# Mutating a minibinder against IceA2

The target was the IceA2 protein of Helicobacter pylori.

Target sequence: MAVVVKVVNGKIQEFENGSYKRTYGSNIVAADTDGHIVAAVTAKGKVEEYENGIHKRTYGSNAVKVQVSGGIVAVTTSKGKVEEYKNGIHKRTY

Starting binder sequence: LEEIKRRLQSTIGRLTPAVNDLWRRVDDARDAGDPAAVAYYRAPYERLKAEAFRLQRILDRLNA

Computed backbone of the complex, before any changes:
Amino acid sequence: MAVVVKVVNGKIQEFENGSYKRTYGSNIVAADTDGHIVAAVTAKGKVEEYENGIHKRTYGSNAVKVQVSGGIVAVTTSKGKVEEYKNGIHKRTY
Amino acid sequence: LEEIKRRLQSTIGRLTPAVNDLWRRVDDARDAGDPAAVAYYRAPYERLKAEAFRLQRILDRLNA
Repeated sequence: MAVVVKVVNGKIQEFENGSYKRTYGSNIVAADTDGHIVAAVTAKGKVEEYENGIHKRTYGSNAVKVQVSGGIVAVTTSKGKVEEYKNGIHKRTY
Repeated sequence: LEEIKRRLQSTIGRLTPAVNDLWRRVDDARDAGDPAAVAYYRAPYERLKAEAFRLQRILDRLNA
């Protein structure tokens, strides 16, 4: 099972095993997935989290990049810090 | 069992754009500094989101 996302025209395109699944989101500049959730950085520097294309929560600030693994959303900020979130709850910054 | 799954999928599919649209309205209202509009859109957003994920959990169990 390979879930991949890419950002096209400010939206998230989601694929499952190479087959297009859905498009969602607005003003998206970066996104990543662990196969269960998708986290995306908006042009406003927020992180939007989706499950099955459904917006679940928004958090963070000054975000420029995200990486998602094992339910952990690692947000790189414009100041070069990494903020880790799980279920929308900040866990650590380094 | 397949008819139940199909009905769940259909309902979730209708709820999904509604939840995402309400979220966008919450976000826009916050950016506009309109706390009454934030509250107005957040209430149905939370209700529909909870229902969509409740149905998704049921569907996940049926597909397990």

All structures and binding effects described here were computed, not measured.

## Candidate 1: Arg24Ala + Phe53Leu

If Arg24Ala + Phe53Leu were made, binding would probably be severely compromised. In the starting design, the first parent, binder Phe53 lay against target Glu51, Ile54 and Lys56, while binder Arg24 only grazed target Ser26. The variant could not be placed reliably and was dropped. Leucine may have covered less surface than the ring, but neither mutation was tested alone.

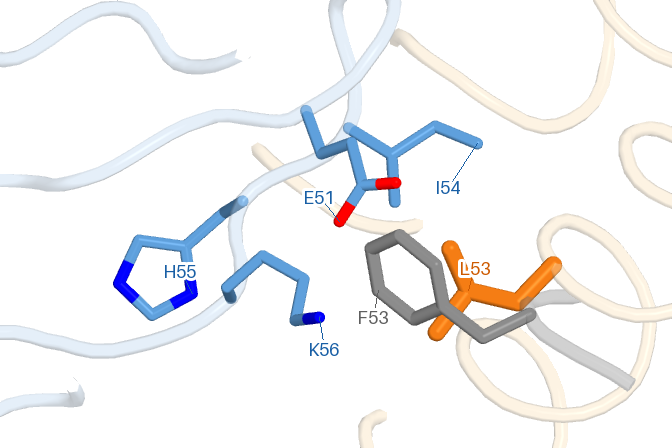
Phe53Leu, with the old side chain in gray, the new one in orange, and target Glu51, Ile54, His55 and Lys56 in blue. Here and below, any dashes link polar atoms that lie close in one sampled model; some don't hold up in repeat predictions, and the text doesn't count them.

## Candidate 2: Ala52Leu

The Ala52Leu variant's predicted engagement with the target faded sharply. Ala52, on the binder's second helix, had just reached target Ile54. The variant gave no dependable binding position, which suggested little room there for a branched side chain. Alanine stayed.

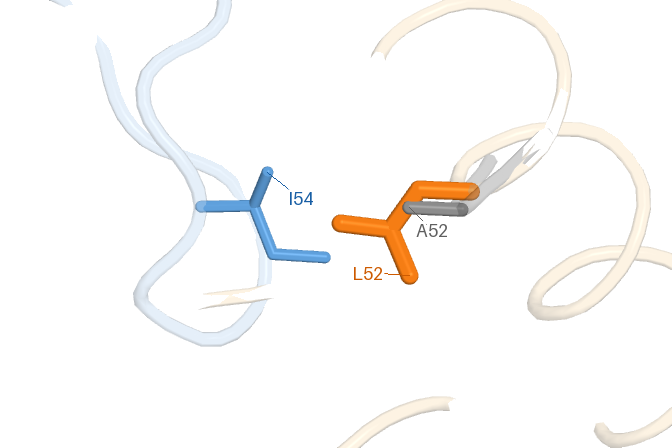
Ala52Leu overlaid on the parent's pose beside target Ile54.

## Candidate 3: Asn20Thr + Arg24Tyr

When it came to Asn20Thr + Arg24Tyr, predicted binding got better. On the binder's first helix, Asn20 had hydrogen-bonded to the backbone of target Gly53 and His55, whereas Thr20 made only glancing contact. The new Tyr24, however, rested against target Ser26 and Glu48 and hydrogen-bonded to the Ser26 backbone and to Glu48. Its ring and hydroxyl plausibly outweighed the loss, although the mutations were not separated.

Elsewhere, target Ile54 traded packing with binder Val19 for binder Ala52, and binder Asp27 no longer sat near the like charge of target Glu48. This candidate became the parent.

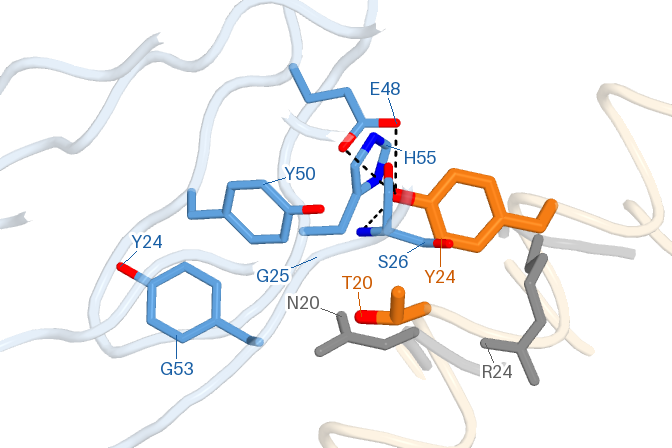
Asn20Thr + Arg24Tyr with target Ser26, Glu48, Tyr50, Gly53 and His55.

## Candidate 4: Trp23Ala

Introducing Trp23Ala into the binder raised its predicted affinity. Trp23, on the first helix, had covered target His55 and Thr58 and hydrogen-bonded to Thr58; alanine kept only the His55 contact. In exchange, binder Asp27 and Asp31 gained salt bridges to target Lys46, and binder Tyr45 gained a hydrogen bond to the backbone of target Lys56. Removing the bulky ring may have let the helices settle more favorably. This became the parent, carrying Thr20, Ala23 and Tyr24.

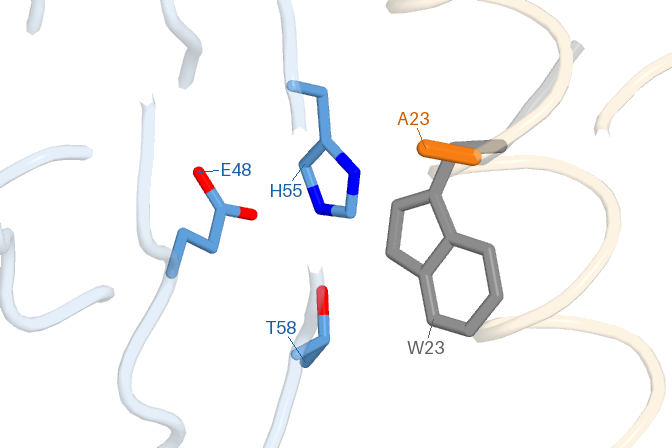
Trp23Ala with target Glu48, His55 and Thr58.

## Candidate 5: Tyr45Trp

For the Tyr45Trp variant, the interface was predicted to bind far worse. Tyr45, on the binder's second helix, had leaned on target His55 and hydrogen-bonded to it and to the Lys56 backbone. No trustworthy complex emerged with tryptophan, perhaps because it is larger and lacks the hydroxyl. The parent was kept.

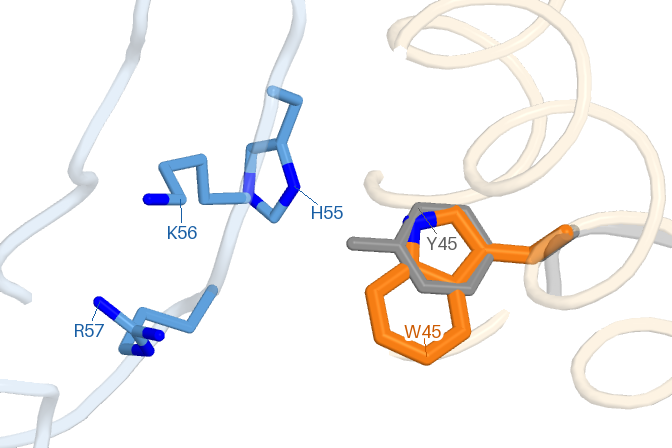
Tyr45Trp overlaid on the parent's pose with target His55, Lys56 and Arg57.

## Candidate 6: Ala23Gln + Arg57Lys

Making Ala23Gln + Arg57Lys would probably weaken binding greatly. Binder Ala23 had nestled against target His55, and binder Arg57 had formed a salt bridge with target Glu51. The variant's placement was uncertain, and it was discarded. Lysine preserved the charge but shortened the reach, while glutamine added a polar group; either could have mattered.

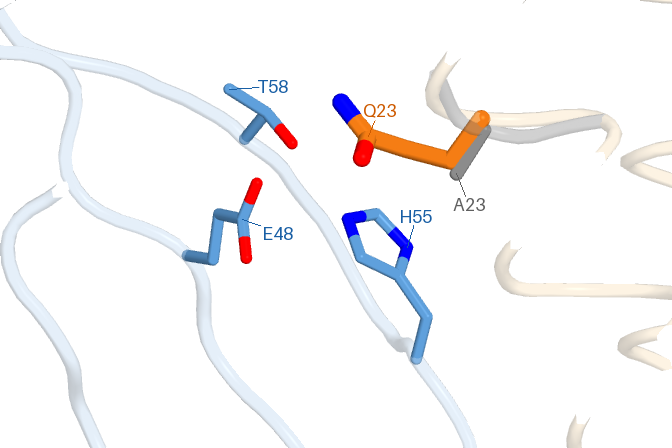
Ala23Gln overlaid on the parent's pose with target Glu48, His55 and Thr58.

## Candidate 7: Ala23Thr + Asp27Gln

The Ala23Thr + Asp27Gln variant's modelled engagement fell steeply, and the parent stood. Threonine put a branched side chain, less suited to a helix, where alanine had met target His55. Glutamine removed the charge that had paired with target Lys46. Without a reliable complex, both remained possible causes.

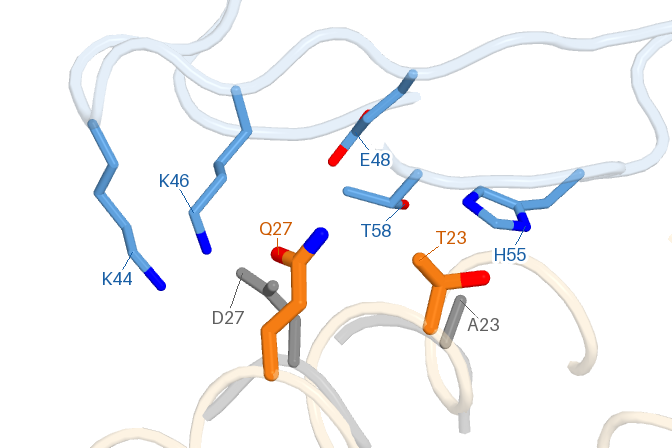
Ala23Thr + Asp27Gln overlaid on the parent's pose with target Lys44, Lys46, Glu48, His55 and Thr58.

## Candidate 8: Gln56Glu

With Gln56Glu, predicted binding got much worse. Binder Gln56 had rested on target Asn52 in a loop, and glutamate kept that contact while also reaching target Ile54. The contacts therefore did not explain the loss, though an added negative charge in the region of target Glu51 might have been unfavorable. Glutamine was retained.

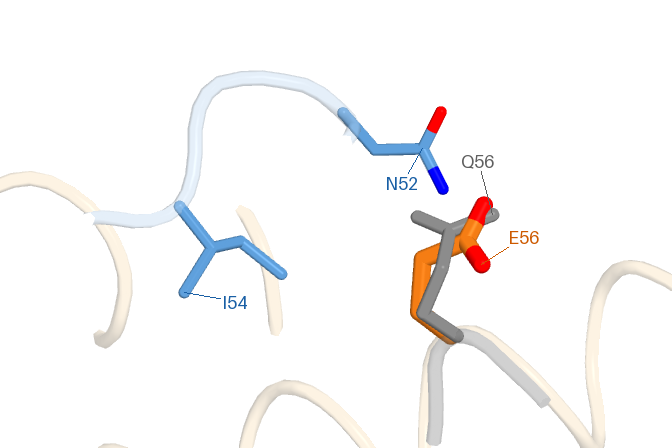
Gln56Glu with target Asn52 and Ile54.

## Candidate 9: Tyr24Lys + Arg57Met

Introducing Tyr24Lys + Arg57Met greatly lowered the computed affinity. Binder Tyr24 had fitted against target Gly25, Ser26 and Glu48, and binder Arg57 had paired with target Glu51. A flexible lysine would be a poor substitute for the ring, and neutral methionine cannot form a salt bridge. No well-defined complex was available to distinguish these explanations, and neither mutation was kept.

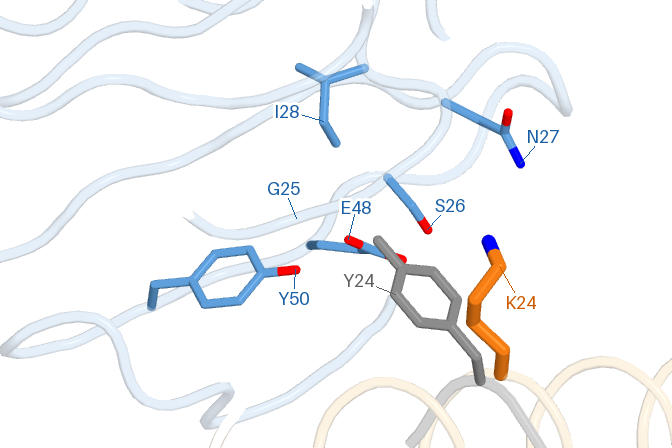
Tyr24Lys with target Gly25, Ser26, Glu48 and their neighbors.

## Candidate 10: Ile12Tyr + Tyr24Gln

For the Ile12Tyr + Tyr24Gln variant, the modelled interface bound far worse. Binder Ile12 had made no consistent contact, whereas Tyr12 met target Ile54 and hydrogen-bonded to the backbone of target Asn52. But binder Gln24 merely brushed target Lys44 and Glu48, and binder Thr16 and Lys49 lost their packing against target Ile54 and Lys56, respectively. The new contacts apparently did not repay these losses, so the parent remained.

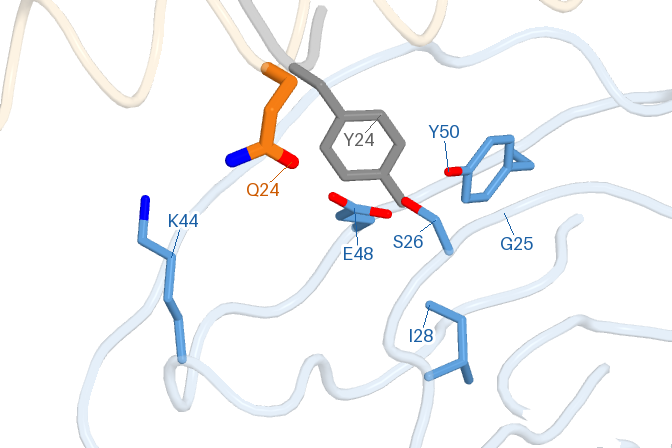
Tyr24Gln with target Gly25, Ser26, Lys44, Glu48 and their neighbors.

## Candidate 11: Arg7Ile + Phe53Arg

If Arg7Ile + Phe53Arg were made, binding would be expected to suffer badly. Binder Arg7 had no lasting contact with the target, so the likelier cause was placing a charge where Phe53 had met target Ile54 and Lys56. This remained an inference, since the mutations came together and the variant had no settled position. It was rejected.

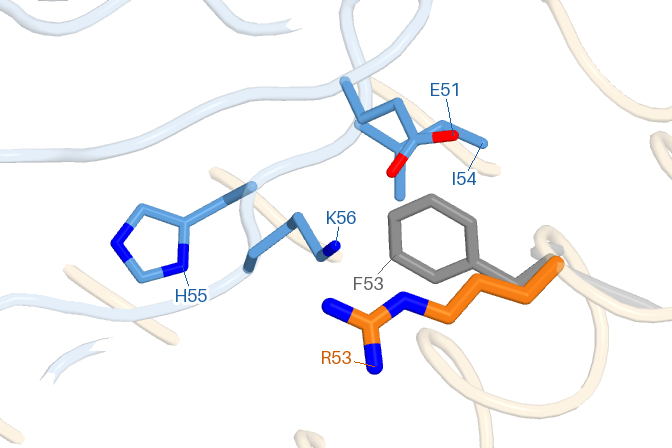
Phe53Arg overlaid on the parent's pose with target Glu51, Ile54, His55 and Lys56.

## Candidate 12: Tyr24Gln + Asp28Gln

The Tyr24Gln + Asp28Gln variant's predicted engagement dropped far below the parent's. Binder Asp28 had formed a salt bridge with target Lys44, which glutamine could not preserve. Losing it along with the tyrosine's contacts may have loosened the first helix, although no convincing complex showed this. The parent was unchanged.

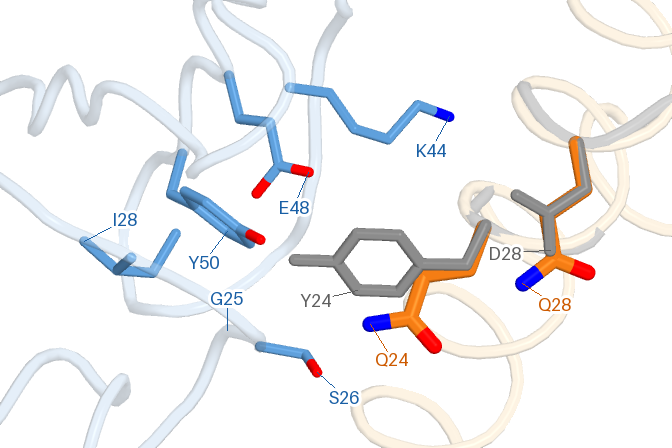
Tyr24Gln + Asp28Gln overlaid on the parent's pose with target Ser26, Lys44 and Glu48.

## Candidate 13: Ala52Pro

As for Ala52Pro, predicted binding got far worse. Binder Ala52 sat against target Ile54 in the parent, but the variant could not be positioned with any certainty. Proline lacks the backbone hydrogen-bond donor that a helix uses, so it probably distorted this stretch. It was not carried forward.

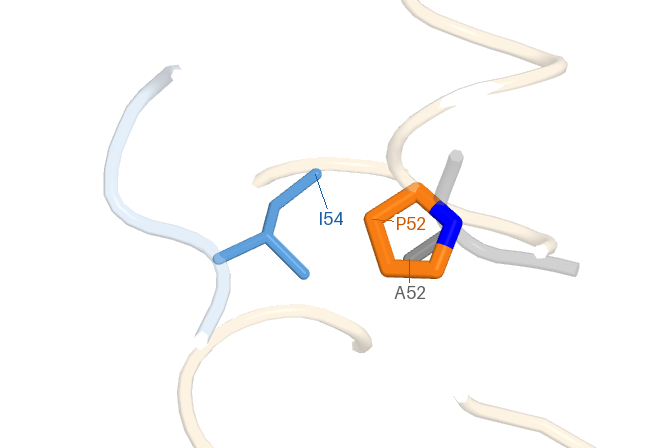
Ala52Pro overlaid on the parent's pose beside target Ile54.

## Candidate 14: Tyr24Phe

Introducing Tyr24Phe sharply lowered the binder's predicted affinity. Phenylalanine still lay against target Ser26, but lost the hydrogen bonds to the Ser26 backbone and Glu48, along with the packing against Gly25 and Glu48. Because only the hydroxyl was removed, this comparison pointed to that group as an anchor for the ring. Tyrosine stayed.

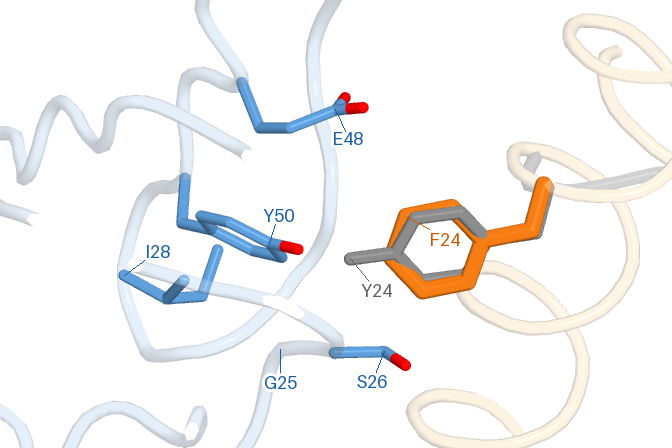
Tyr24Phe with target Gly25, Ser26, Ile28, Glu48 and Tyr50.

## Candidate 15: Val19Lys + Asp27Thr

For the Val19Lys + Asp27Thr variant, the interface was computed to bind much worse. Binder Val19 had lightly touched target Ile54 and His55, and binder Asp27 had paired with target Lys46. Either a new charge beside hydrophobic Ile54 or the lost salt bridge could explain why no clear binding mode appeared. Both mutations were set aside.

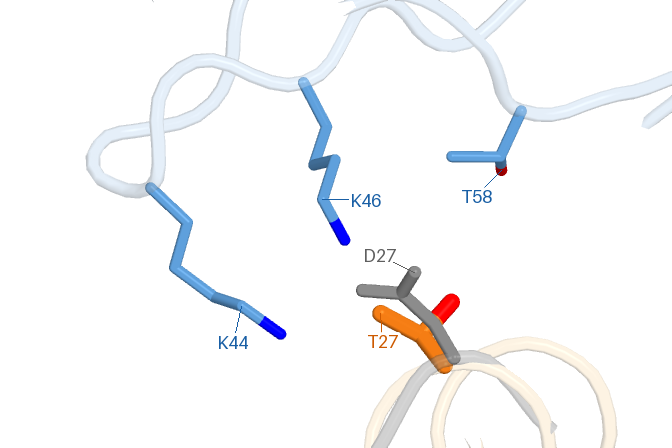
Asp27Thr overlaid on the parent's pose with target Lys44, Lys46 and Thr58.

## Candidate 16: Thr20Asn + Tyr24Gln

If Thr20Asn + Tyr24Gln were made, binding would probably stay about the same. Binder Gln24 gave up the tyrosine's hydrogen bonds and only skimmed target Lys44 and Glu48. However, replacing the loosely engaged Thr20 with asparagine restored hydrogen bonds to the backbone of target Gly53 and His55. Since the other Gln24 candidates had fared far worse, Asn20 plausibly compensated for the missing tyrosine. With no clear gain, the parent was kept.

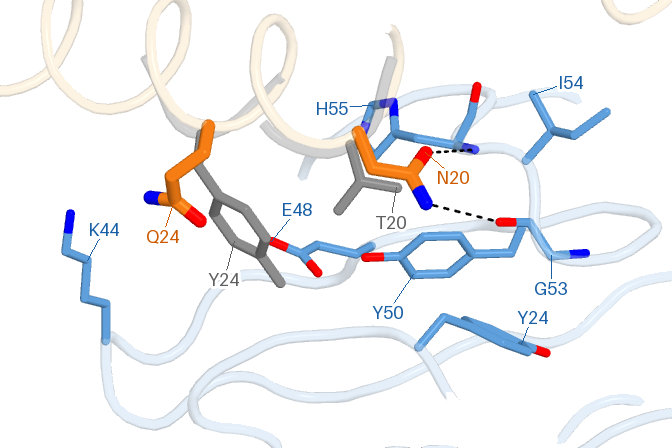
Thr20Asn + Tyr24Gln with target Lys44, Glu48, Tyr50, Gly53 and His55.

## Candidate 17: Asp31Glu

The Asp31Glu variant's predicted engagement faded drastically. Binder Asp31 had formed salt bridges with target Lys44 and Lys46. Glutamate kept the charge, yet yielded no reliable complex, suggesting that side-chain length mattered too. Aspartate was retained.

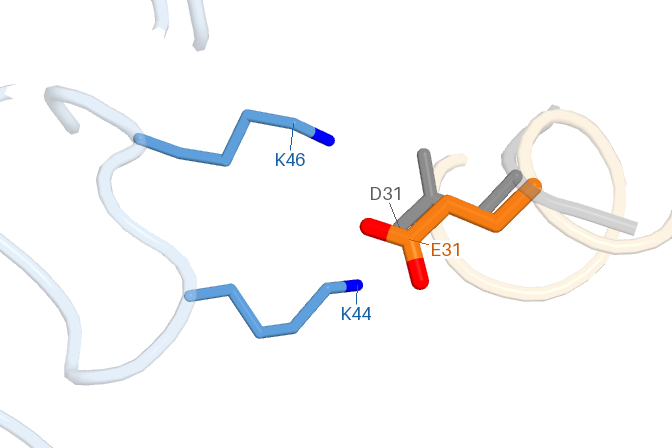
Asp31Glu overlaid on the parent's pose with target Lys44 and Lys46.

## The resulting design

The best design was candidate 4, carrying Asn20Thr + Trp23Ala + Arg24Tyr. It was predicted to bind far better than the starting design, and its interface was modelled with confidence.

Final binder sequence: LEEIKRRLQSTIGRLTPAVTDLAYRVDDARDAGDPAAVAYYRAPYERLKAEAFRLQRILDRLNA

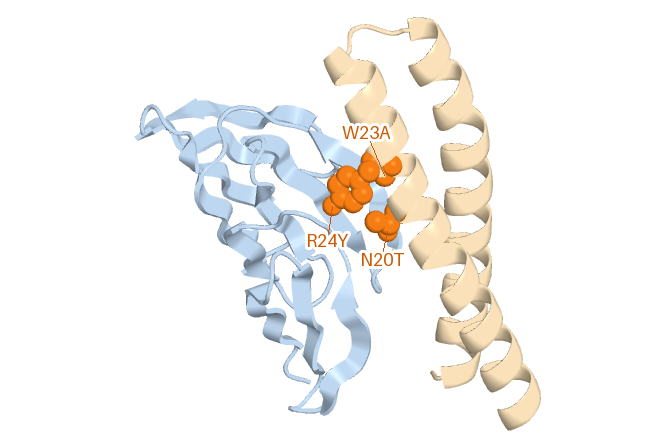
The final complex, with the target in pale blue, the binder in pale orange and the mutated side chains as orange spheres.

## What IceA2 wants from a binder

On the binder's first helix, the predictions favored tyrosine at 24, hydrogen-bonded to target Ser26 and Glu48; Asn20 with Gln24 was a comparable alternative. They preferred a small alanine at 23 against target His55. In the best model, binder Thr16 met target Ile54, and aspartates at 27, 28 and 31 faced the positive patch of target Lys44 and Lys46.

On the second helix, they favored Tyr45 against target His55, Ala52 against Ile54 and neutral Gln56 against Asn52. Binder Lys49 held the backbone of target Lys56 but was never varied. Aromatic Phe53 over target Ile54 and positive Arg57 beside target Glu51 also appeared useful, though they were changed only alongside other residues.

The predictions argued against removing the hydroxyl at binder position 24 without compensation, enlarging 45, placing leucine or proline at 52, making 56 acidic, or lengthening Asp31. Even chemically conservative mutations carried large predicted costs at this interface.